# Side-chain substitutions in an antibody Fv against Salmonella Rop

The target was the Rop family plasmid primer RNA-binding protein of Salmonella enterica.

Target sequence: MHEEFTEEFKSAIKTENLLHKLKAIITAANSLELPEEKNLQSELMDLAQQLLTQACGGTEQEAGK

Starting Fv (heavy chain H: and light chain L:, each numbered sequentially; unprefixed residues belong to the target): VH: QVQLVQSGAEVKKPGSSVKVSCKASGGKFRSFSISWVRQAPGQGLEWMGWIYIIVDMENYAQKFQGRVIITADESSNTAYMELNSLKSEDTAVYYCAKEQYLPPDSGGGPSESVLDIWGQGTMVTVSS VL: DIVLTQTPLSLPVSLGDQASISCRSSQSVLYSNGNNSLHWYLQKPGQSPKLLIYKTSNRASGVPDRFSGSGSGTDFTLKISRVEAEDLGVYFCSQGGLLYTITFGAGTKLELK

Structure prediction before any mutation:
């Protein structure tokens, strides 16, 4: 028996993986406090924002010009 | 001054695996995002996946999902790409490339990146 | 995946000619800030690809001003005003990066007649 999970469970697993990625990114960004690390911190926060947009977005998110 | 130097050419049999290395010098390796791109002889470029090293986060192209593993070792400033279950159509030059983050301009929008520094390529030949 | 279609696949030229290469995407690559995520790479014979143009029209460091990029949405063009020997090779358009999958056009080989 290969698949015991419904499509709802498979979708939830994908969402949990994205949340773990967000946690890793935010944790890394919070650990950066030196002035020379500000650019990397901004990059990590923007990456987190893009992941949040992906996780919350539907197919219409960049539909308009 | 960032440079990426890859491991040497390999000849493999079908069904085996290959692990190509990509050693970085210059810059802060931990801050890199490294992509892997391959090119079969006489063909175009095919993106395989990437790793964002500081968070150990990877994404893979759907075609390679389940066959490719991309890793990085911060102690040696080296990224790796391992391709399993090799077939003759996997014969190609394999490149590592550093992604350069392009911050949003004035209005925001999605983050962008480009592949600004490339390794020299590693020829992998799969023959029976 | 977004498919990038390049034309022509081969472009024979004489040195000093103008050259024009087209890239068409299957979906718009226009971002909400008005920028298009369409990039160009040059692979010279026996070499790795090298970034040439990013975000449609911005030249990478060290790229001569005889290279120019233009376009919007789905239709993009790379132009070389006067082809030199060092410009010969294969040109690839590309889209994506960071969280998005990267795709490449099939390439356009710029070669001597």
């Amino acid at each position: 028996m290969h698949e015991e999970f419904t499509e709802e469970f498979k979708s939830a697993i994908k969402t949990e993986n994205l949340l773990h990625k967000l946690k890793a990114i935010i944790t890394a960004a919070n650990s950066l406090e030196l002035p020379e690390e500000k650019n990397l911190q901004s990059e990590l926060m923007d990456l987190a924002q893009q992941l949040l947009t992906q996780a919350c977005g539907g197919t219409e998110q960049e539909a308009g010009k | 001054q960032v440079q990426l130097v890859q491991s040497g050419a390999e000849v493999k049999k079908p069904g085996s695996s290959v692990k190509v290395s990509c050693k970085a010098s210059g810059g802060k390796f931990r801050s890199f995002s490294i992509s892997w791109v391959r090119q079969a002889p006489g063909q175009g470029l095919e993106w395989m996946g990437w790793i964002y090293i500081i968070v150990d986060m990877e994404n893979y192209a759907q075609k390679f999902q389940g066959r490719v593993i991309i890793t990085a070792d911060e102690s040696s400033n080296t990224a790796y790409m391992e391709l399993n279950s090799l077939k003759s159509e996997d014969t190609a030059v394999y490149y590592c490339a550093k992604e350069q983050y392009l911050p949003p301009d004035s209005g925001g929008g999605p983050s962008e990146s480009v592949l600004d520094i490339w390794g020299q390529g590693t020829m992998v030949t799969v023959s029976s | 995946d977004i498919v990038l279609t390049q034309t022509p696949l081969s472009l024979p030229v004489s040195l000093g000619d103008q050259a024009s290469i087209s890239c068409r995407s299957s979906q718009s690559v226009l971002y909400s800030n008005g920028n298009n995520s369409l990039h160009w790479y040059l692979q010279k014979p026996g070499q790795s690809p090298k970034l040439l143009i990013y975000k449609t029209s911005n030249r990478a460091s060290g790229v001569p001003d005889r290279f120019s990029g233009s376009g919007s949405g789905t239709d993009f063009t790379l132009k070389i005003s006067r082809v030199e020997a060092e410009d010969l090779g294969v040109y690839f358009c590309s889209q994506g990066g960071l969280l998005y999958t990267i795709t490449f056009g099939a390439g356009t080989k710029l070669e001597l007649k």

All structures and outcomes here were computed, and none was measured in an assay.

1. H:Ser31 to Tyr with L:Leu98 to Phe was expected to help. The larger H:Tyr31 kept serine's contact with Leu40 and added Ala28, while L:Phe98 lay against Glu43, Asp46 and Leu47, where leucine had only grazed Leu47. Both rings plausibly covered more helical surface, although the pose shifted and rearranged the CDR-H2 contacts too. This variant became the parent sequence, the best design so far and the basis for further substitutions.

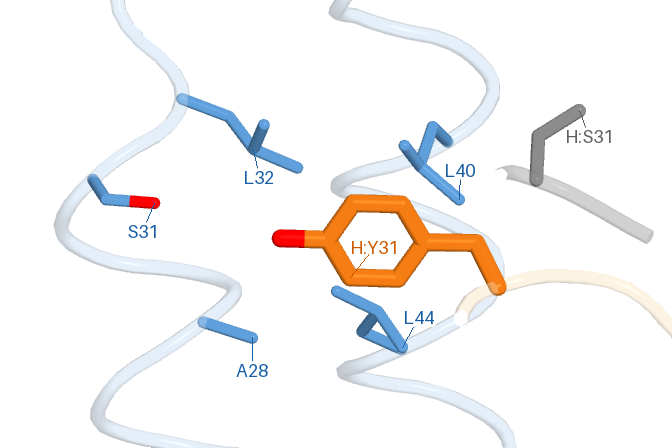
H:Ser31 to Tyr near the target's Ala28, Leu32 and Leu40, with the old side chain gray, the new one orange and target residues blue. The close-ups each come from a single predicted structure, whose polar contacts are dashed; only those that persist from model to model count as bonds in the text.

2. Combining H:Tyr52 to Ala, H:Ser111 to His and L:Tyr100 to Leu was expected to hurt greatly. No reliable pose emerged. In the parent sequence, H:Tyr52 had hydrogen-bonded to Glu43 and packed against Leu47, H:Ser111 had bonded to Asp46, and L:Tyr100 had brushed Gln50. Alanine can replace neither tyrosine's ring nor its hydroxyl, a likely but unisolated cause.

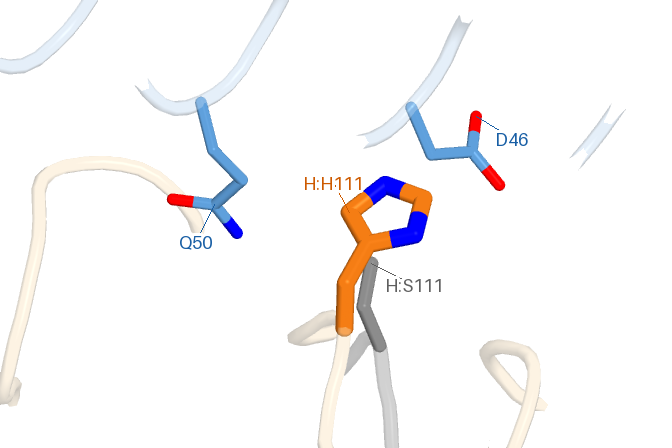
H:Ser111 to His beside the target's Asp46 and Gln50.

3. H:Tyr101 to Gln, H:Ser111 to Asp and L:Phe98 to Arg were together expected to hurt severely. Again the complex could not be placed with confidence. All three original residues had met Asp46, the heavy-chain pair through hydrogen bonds. A carboxylate at H:111 may have repelled that aspartate, and two aromatic surfaces disappeared as well.

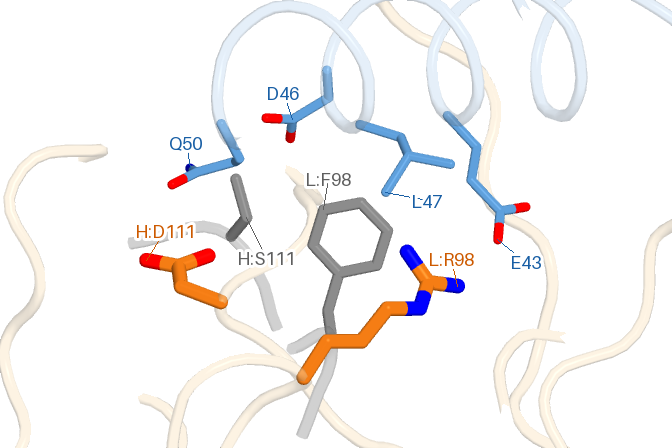
L:Phe98 to Arg and H:Ser111 to Asp, laid onto the earlier pose, near the target's Glu43, Asp46, Leu47 and Gln50.

4. The variant with H:Tyr101 to His, H:Pro103 to Tyr and L:Leu99 to Ile was expected to hurt badly. H:Tyr101 had spanned Ser42, Glu43 and Asp46, H:Pro103 had lightly touched Asn39, and L:Leu99 had rested on Leu47 and Gln50. Removing proline could have loosened CDR-H3, but with no dependable pose the cause remained open.

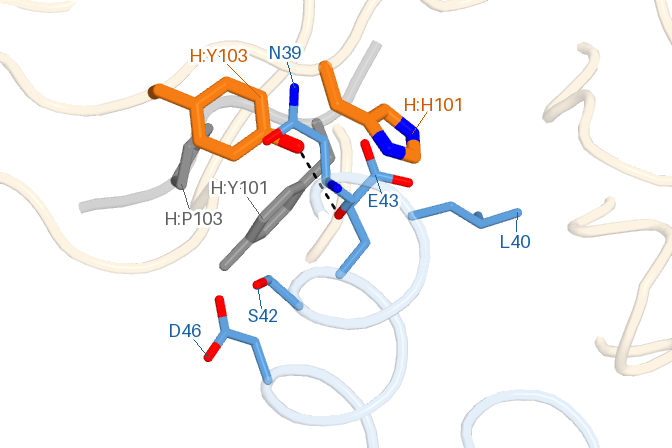
H:Tyr101 to His and H:Pro103 to Tyr near the target's Asn39, Ser42, Glu43 and Asp46.

5. H:Val55 to Ile and L:Gly96 to Leu were jointly expected to help. Valine had contacted Lys21, Ile25 and Leu47; in a shifted pose, isoleucine settled on Ala24 and Ile25, a nonpolar patch suited to it. H:Tyr31 left Ala28, reached Leu32 and hydrogen-bonded to Glu37. L:96 made no lasting target contact as either residue, so any contribution was probably indirect. Both substitutions entered the parent sequence.

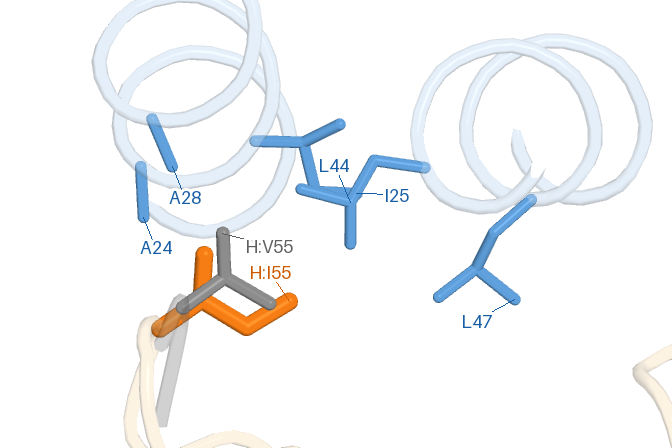
H:Val55 to Ile near the target's Ala24, Ile25 and Leu47, with the old binder laid onto the new pose.

6. Taken together, H:Tyr31 to Phe, H:Trp50 to Leu and L:Phe98 to His were expected to hurt. H:Phe31 retained the packing but lacked a hydroxyl for Glu37, and H:Leu50 lost tryptophan's contact with Leu47. L:His98 hydrogen-bonded to Gln50 but gave up Gln54. That bond and another from L:Tyr100 to Asp46 apparently did not offset the losses.

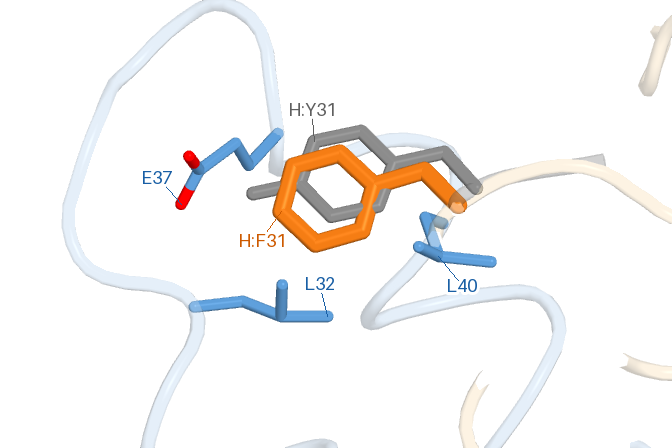
H:Tyr31 to Phe beside the target's Leu32, Glu37 and Leu40.

7. L:Ser28 to Leu with L:Tyr31 to Glu was expected to hurt. Neither CDR-L1 position touched the target consistently before or after, so the contacts offered no explanation.

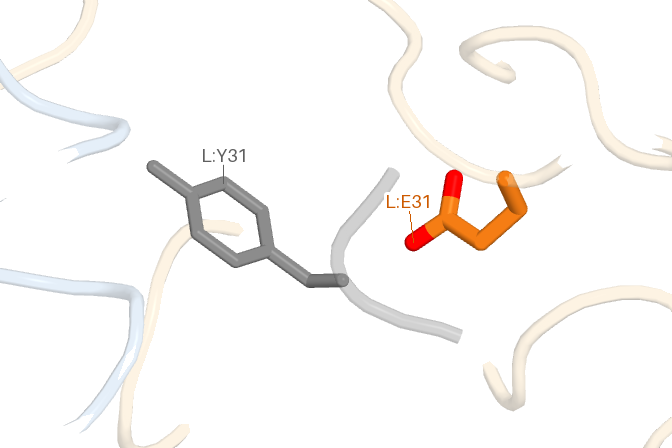
L:Tyr31 to Glu, with the old binder laid onto the new pose and no target residue near enough to draw.

8. Pairing H:Met57 to Ile with L:Phe98 to Tyr was also expected to hurt. The flexible methionine had stretched across Lys21, Ile25, Leu47 and Leu51, whereas the shorter, branched isoleucine reached neither leucine. L:Tyr98 kept Gln50 but lost Gln54, and H:Ile55 left Ala24 as the pose moved. Thinner packing was the likely cost.

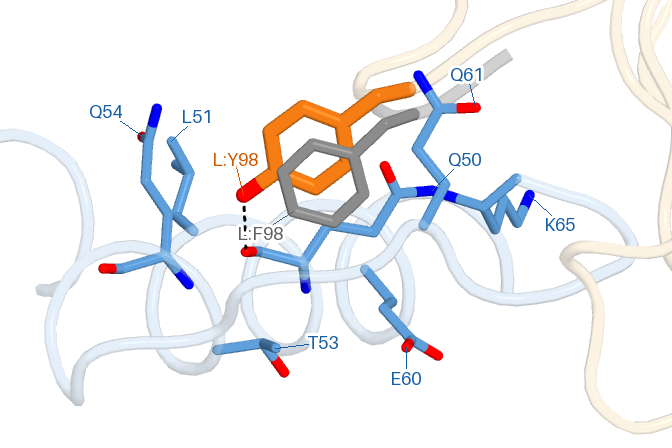
L:Phe98 to Tyr near the target's Gln50, Leu51 and Gln54.

9. L:Tyr31 to His plus L:Leu99 to Ala was expected to hurt. L:Ala99 preserved the backbone hydrogen bond to Gln50 but lost leucine's packing on Gln50 and Leu51. Since L:31 stayed clear of the target, the missing leucine bulk was the more direct explanation.

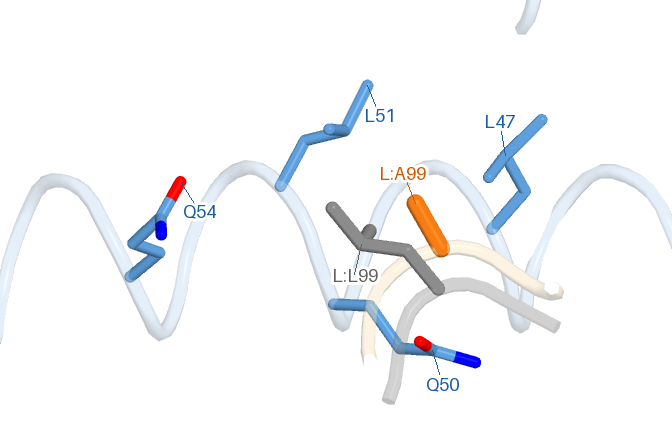
L:Leu99 to Ala near the target's Leu47, Gln50 and Leu51.

10. H:Met57 to Arg, L:Tyr31 to His and L:Leu99 to Val were collectively expected to hurt greatly. In an altered pose, H:Arg57 kept Leu51 and bonded to Gln54 but abandoned Lys21, Ile25 and Leu47. Its charge probably suited that largely nonpolar patch, bordered by a lysine, poorly. L:Val99 lost Gln50 and Leu51, merely skimming Gln54 and the target's C-terminal tail, while L:31 remained out of contact.

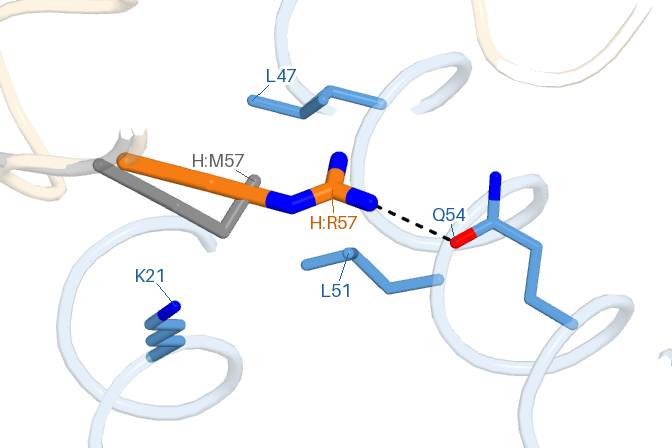
H:Met57 to Arg near the target's Lys21, Leu47, Leu51 and Gln54, with the old binder laid onto the new pose.

11. The combination of L:Ser32 to Gly, L:Leu38 to Val and L:Tyr100 to Arg was expected to help. L:Tyr100 had packed on Glu43 and Leu47. Arginine retained Glu43, formed a salt bridge with Asp46 and bonded to Gln50 through its backbone. A positive charge plausibly complemented this acidic stretch, though the two CDR-L1 substitutions, which made no stable target contact, may have contributed. All three joined the parent sequence.

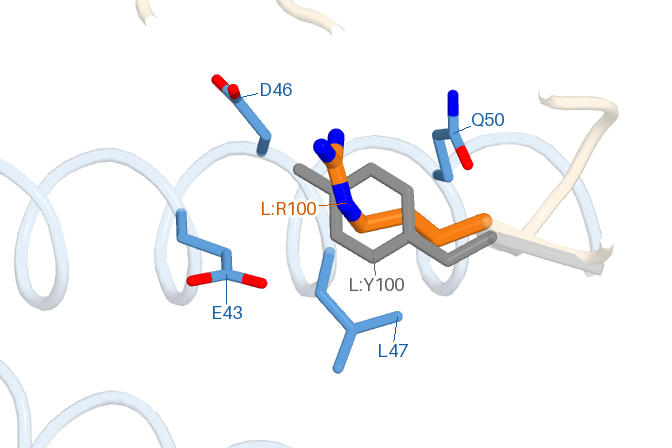
L:Tyr100 to Arg beside the target's Glu43, Asp46, Leu47 and Gln50.

12. H:Met57 to Ile, this time with L:Phe98 to Leu, was expected to hurt. Isoleucine again held Lys21 and Ile25 but fell short of Leu51. L:Leu98 only brushed Gln50 and Gln54, which the phenyl ring had covered. Both positions seemed to benefit from reach, beyond hydrophobicity alone.

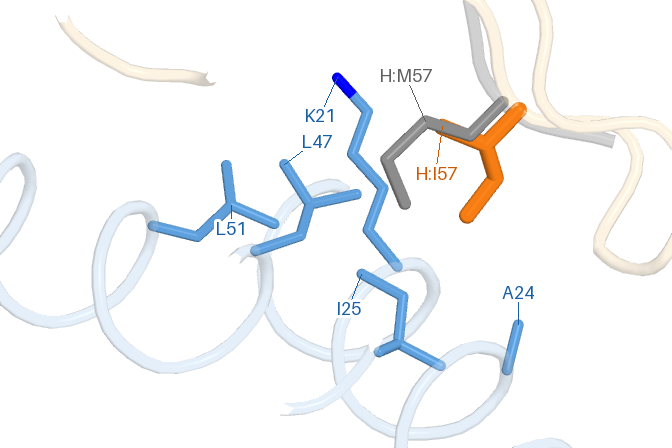
H:Met57 to Ile near the target's Lys21, Ile25 and Leu51.

13. H:Trp50 to Val with L:Leu99 to Tyr was expected to hurt severely. H:Val50 lost Leu47, and L:Tyr99 traded Gln50 and Leu51, including the backbone bond, for Gln54. The pose shifted, breaking the hydrogen bond from H:Tyr52 to Glu43. A cavity at one position and excess bulk at the other may have unseated the Fv.

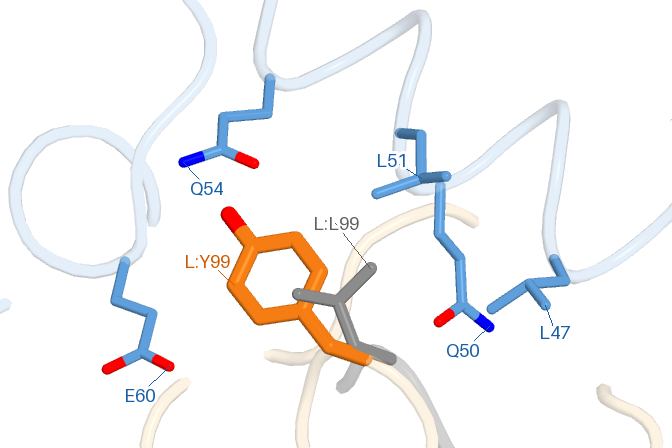
L:Leu99 to Tyr near the target's Gln50, Leu51 and Gln54.

14. H:Tyr31 to Arg and L:Arg100 to Phe were together expected to make little difference. H:Arg31 still lay against Leu32 and Leu40 and replaced the hydrogen bond to Glu37 with a salt bridge. L:Phe100 surrendered the bonds to Asp46 and Gln50 but packed on Glu43 and Leu47. Either both were tolerated or their effects cancelled, and the parent sequence was retained.

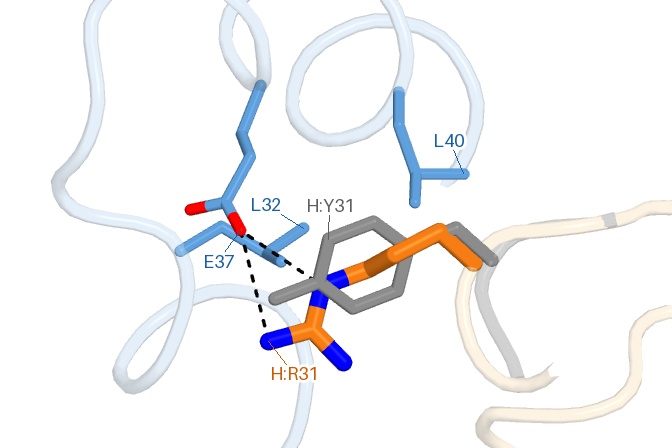
H:Tyr31 to Arg beside the target's Leu32, Glu37 and Leu40.

15. Making H:Trp50 to Ile alongside L:Arg100 to Val was expected to hurt greatly. Isoleucine did not reach Leu47, and valine exchanged arginine's packing and polar bonds for glancing contacts. The pose moved, and H:Tyr52 lost Glu43. Unlike phenylalanine in variant 14, valine may have been too small for L:100, although losing the tryptophan could also have explained the result.

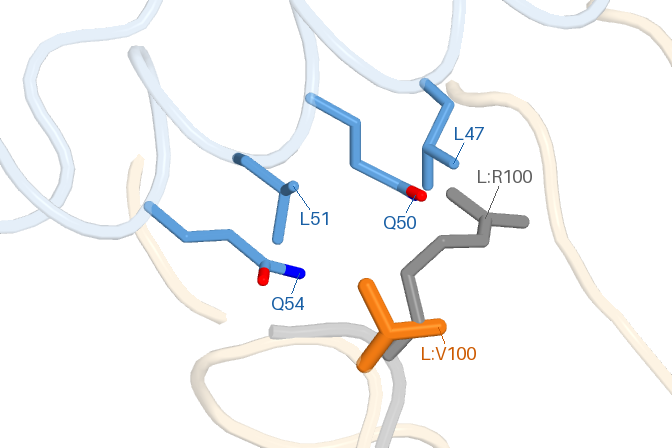
L:Arg100 to Val near the target's Leu47, Gln50 and Gln54, with the old binder laid onto the new pose.

16. H:Tyr101 to Asn with L:Tyr31 to Asn was expected to have little net effect. H:Asn101 gave up Ser42 and Asp46 but touched Leu40 and hydrogen-bonded to Glu43 and, through its backbone, to Asn39. H:Ser111 gained a backbone bond to Asp46, while L:Arg100 lost its salt bridge and L:31 its faint contact with Gln50. One polar network apparently replaced another, so the failures of variants 3 and 4 did not establish a need for tyrosine at H:101. The parent sequence stayed unchanged.

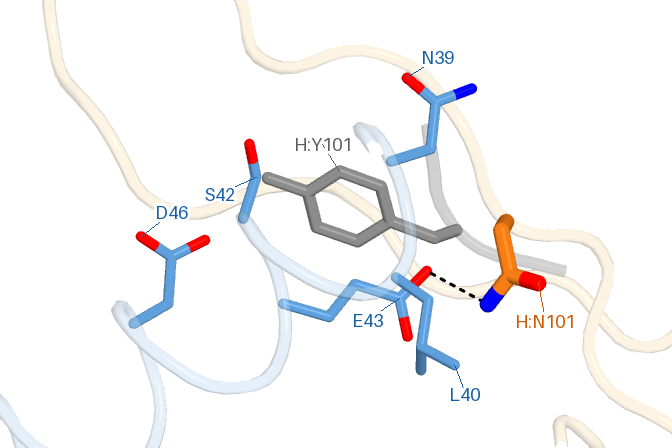
H:Tyr101 to Asn near the target's Asn39, Leu40, Glu43 and Asp46.

The best design overall was variant 11, with a confidently modelled interface and a large predicted improvement over the start. It carried H:Ser31 to Tyr, H:Val55 to Ile, L:Ser32 to Gly, L:Leu38 to Val, L:Gly96 to Leu, L:Leu98 to Phe and L:Tyr100 to Arg.

Final sequence: VH: QVQLVQSGAEVKKPGSSVKVSCKASGGKFRYFSISWVRQAPGQGLEWMGWIYIIIDMENYAQKFQGRVIITADESSNTAYMELNSLKSEDTAVYYCAKEQYLPPDSGGGPSESVLDIWGQGTMVTVSS VL: DIVLTQTPLSLPVSLGDQASISCRSSQSVLYGNGNNSVHWYLQKPGQSPKLLIYKTSNRASGVPDRFSGSGSGTDFTLKISRVEAEDLGVYFCSQLGFLRTITFGAGTKLELK

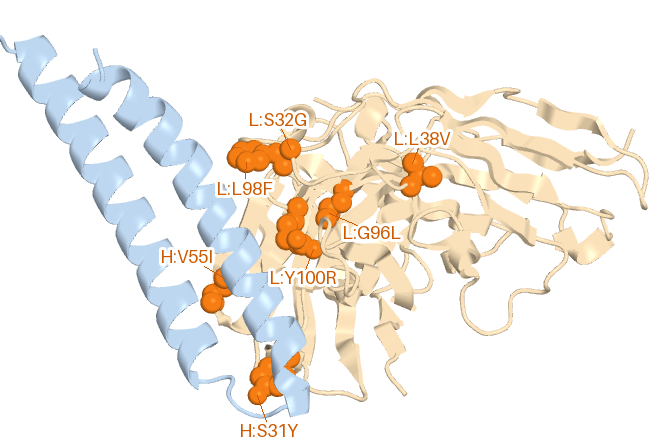
The final complex, with the target pale blue, the binder pale orange and side chains that differ from the start as orange spheres.

No substitution was tested alone, so each preference was inferred from combinations. On the target's nonpolar surface, the predictions favored close hydrophobic coverage: H:Ile54 on Ala28, Leu32 and Leu44, H:Ile55 on Ala24 and Ile25, the long H:Met57 from Lys21 to Leu51, and the broad H:Trp50 on Leu47. L:Leu99 and L:Phe98 extended that coverage over Gln50, Leu51 and Gln54.

At the acidic residues, they favored hydrogen-bond donors or positive charges: tyrosine or arginine at H:31 for Glu37, H:Tyr52 for Glu43, H:Ser111 for Asp46, and tyrosine or asparagine at H:101. L:100 suited arginine or an aromatic ring, and its salt bridge appeared dispensable.

The predictions disfavored variants with smaller side chains at H:50 or H:52, branching or charge at H:57, any tested replacement for L:Leu99 or L:Phe98, or a carboxylate facing Asp46.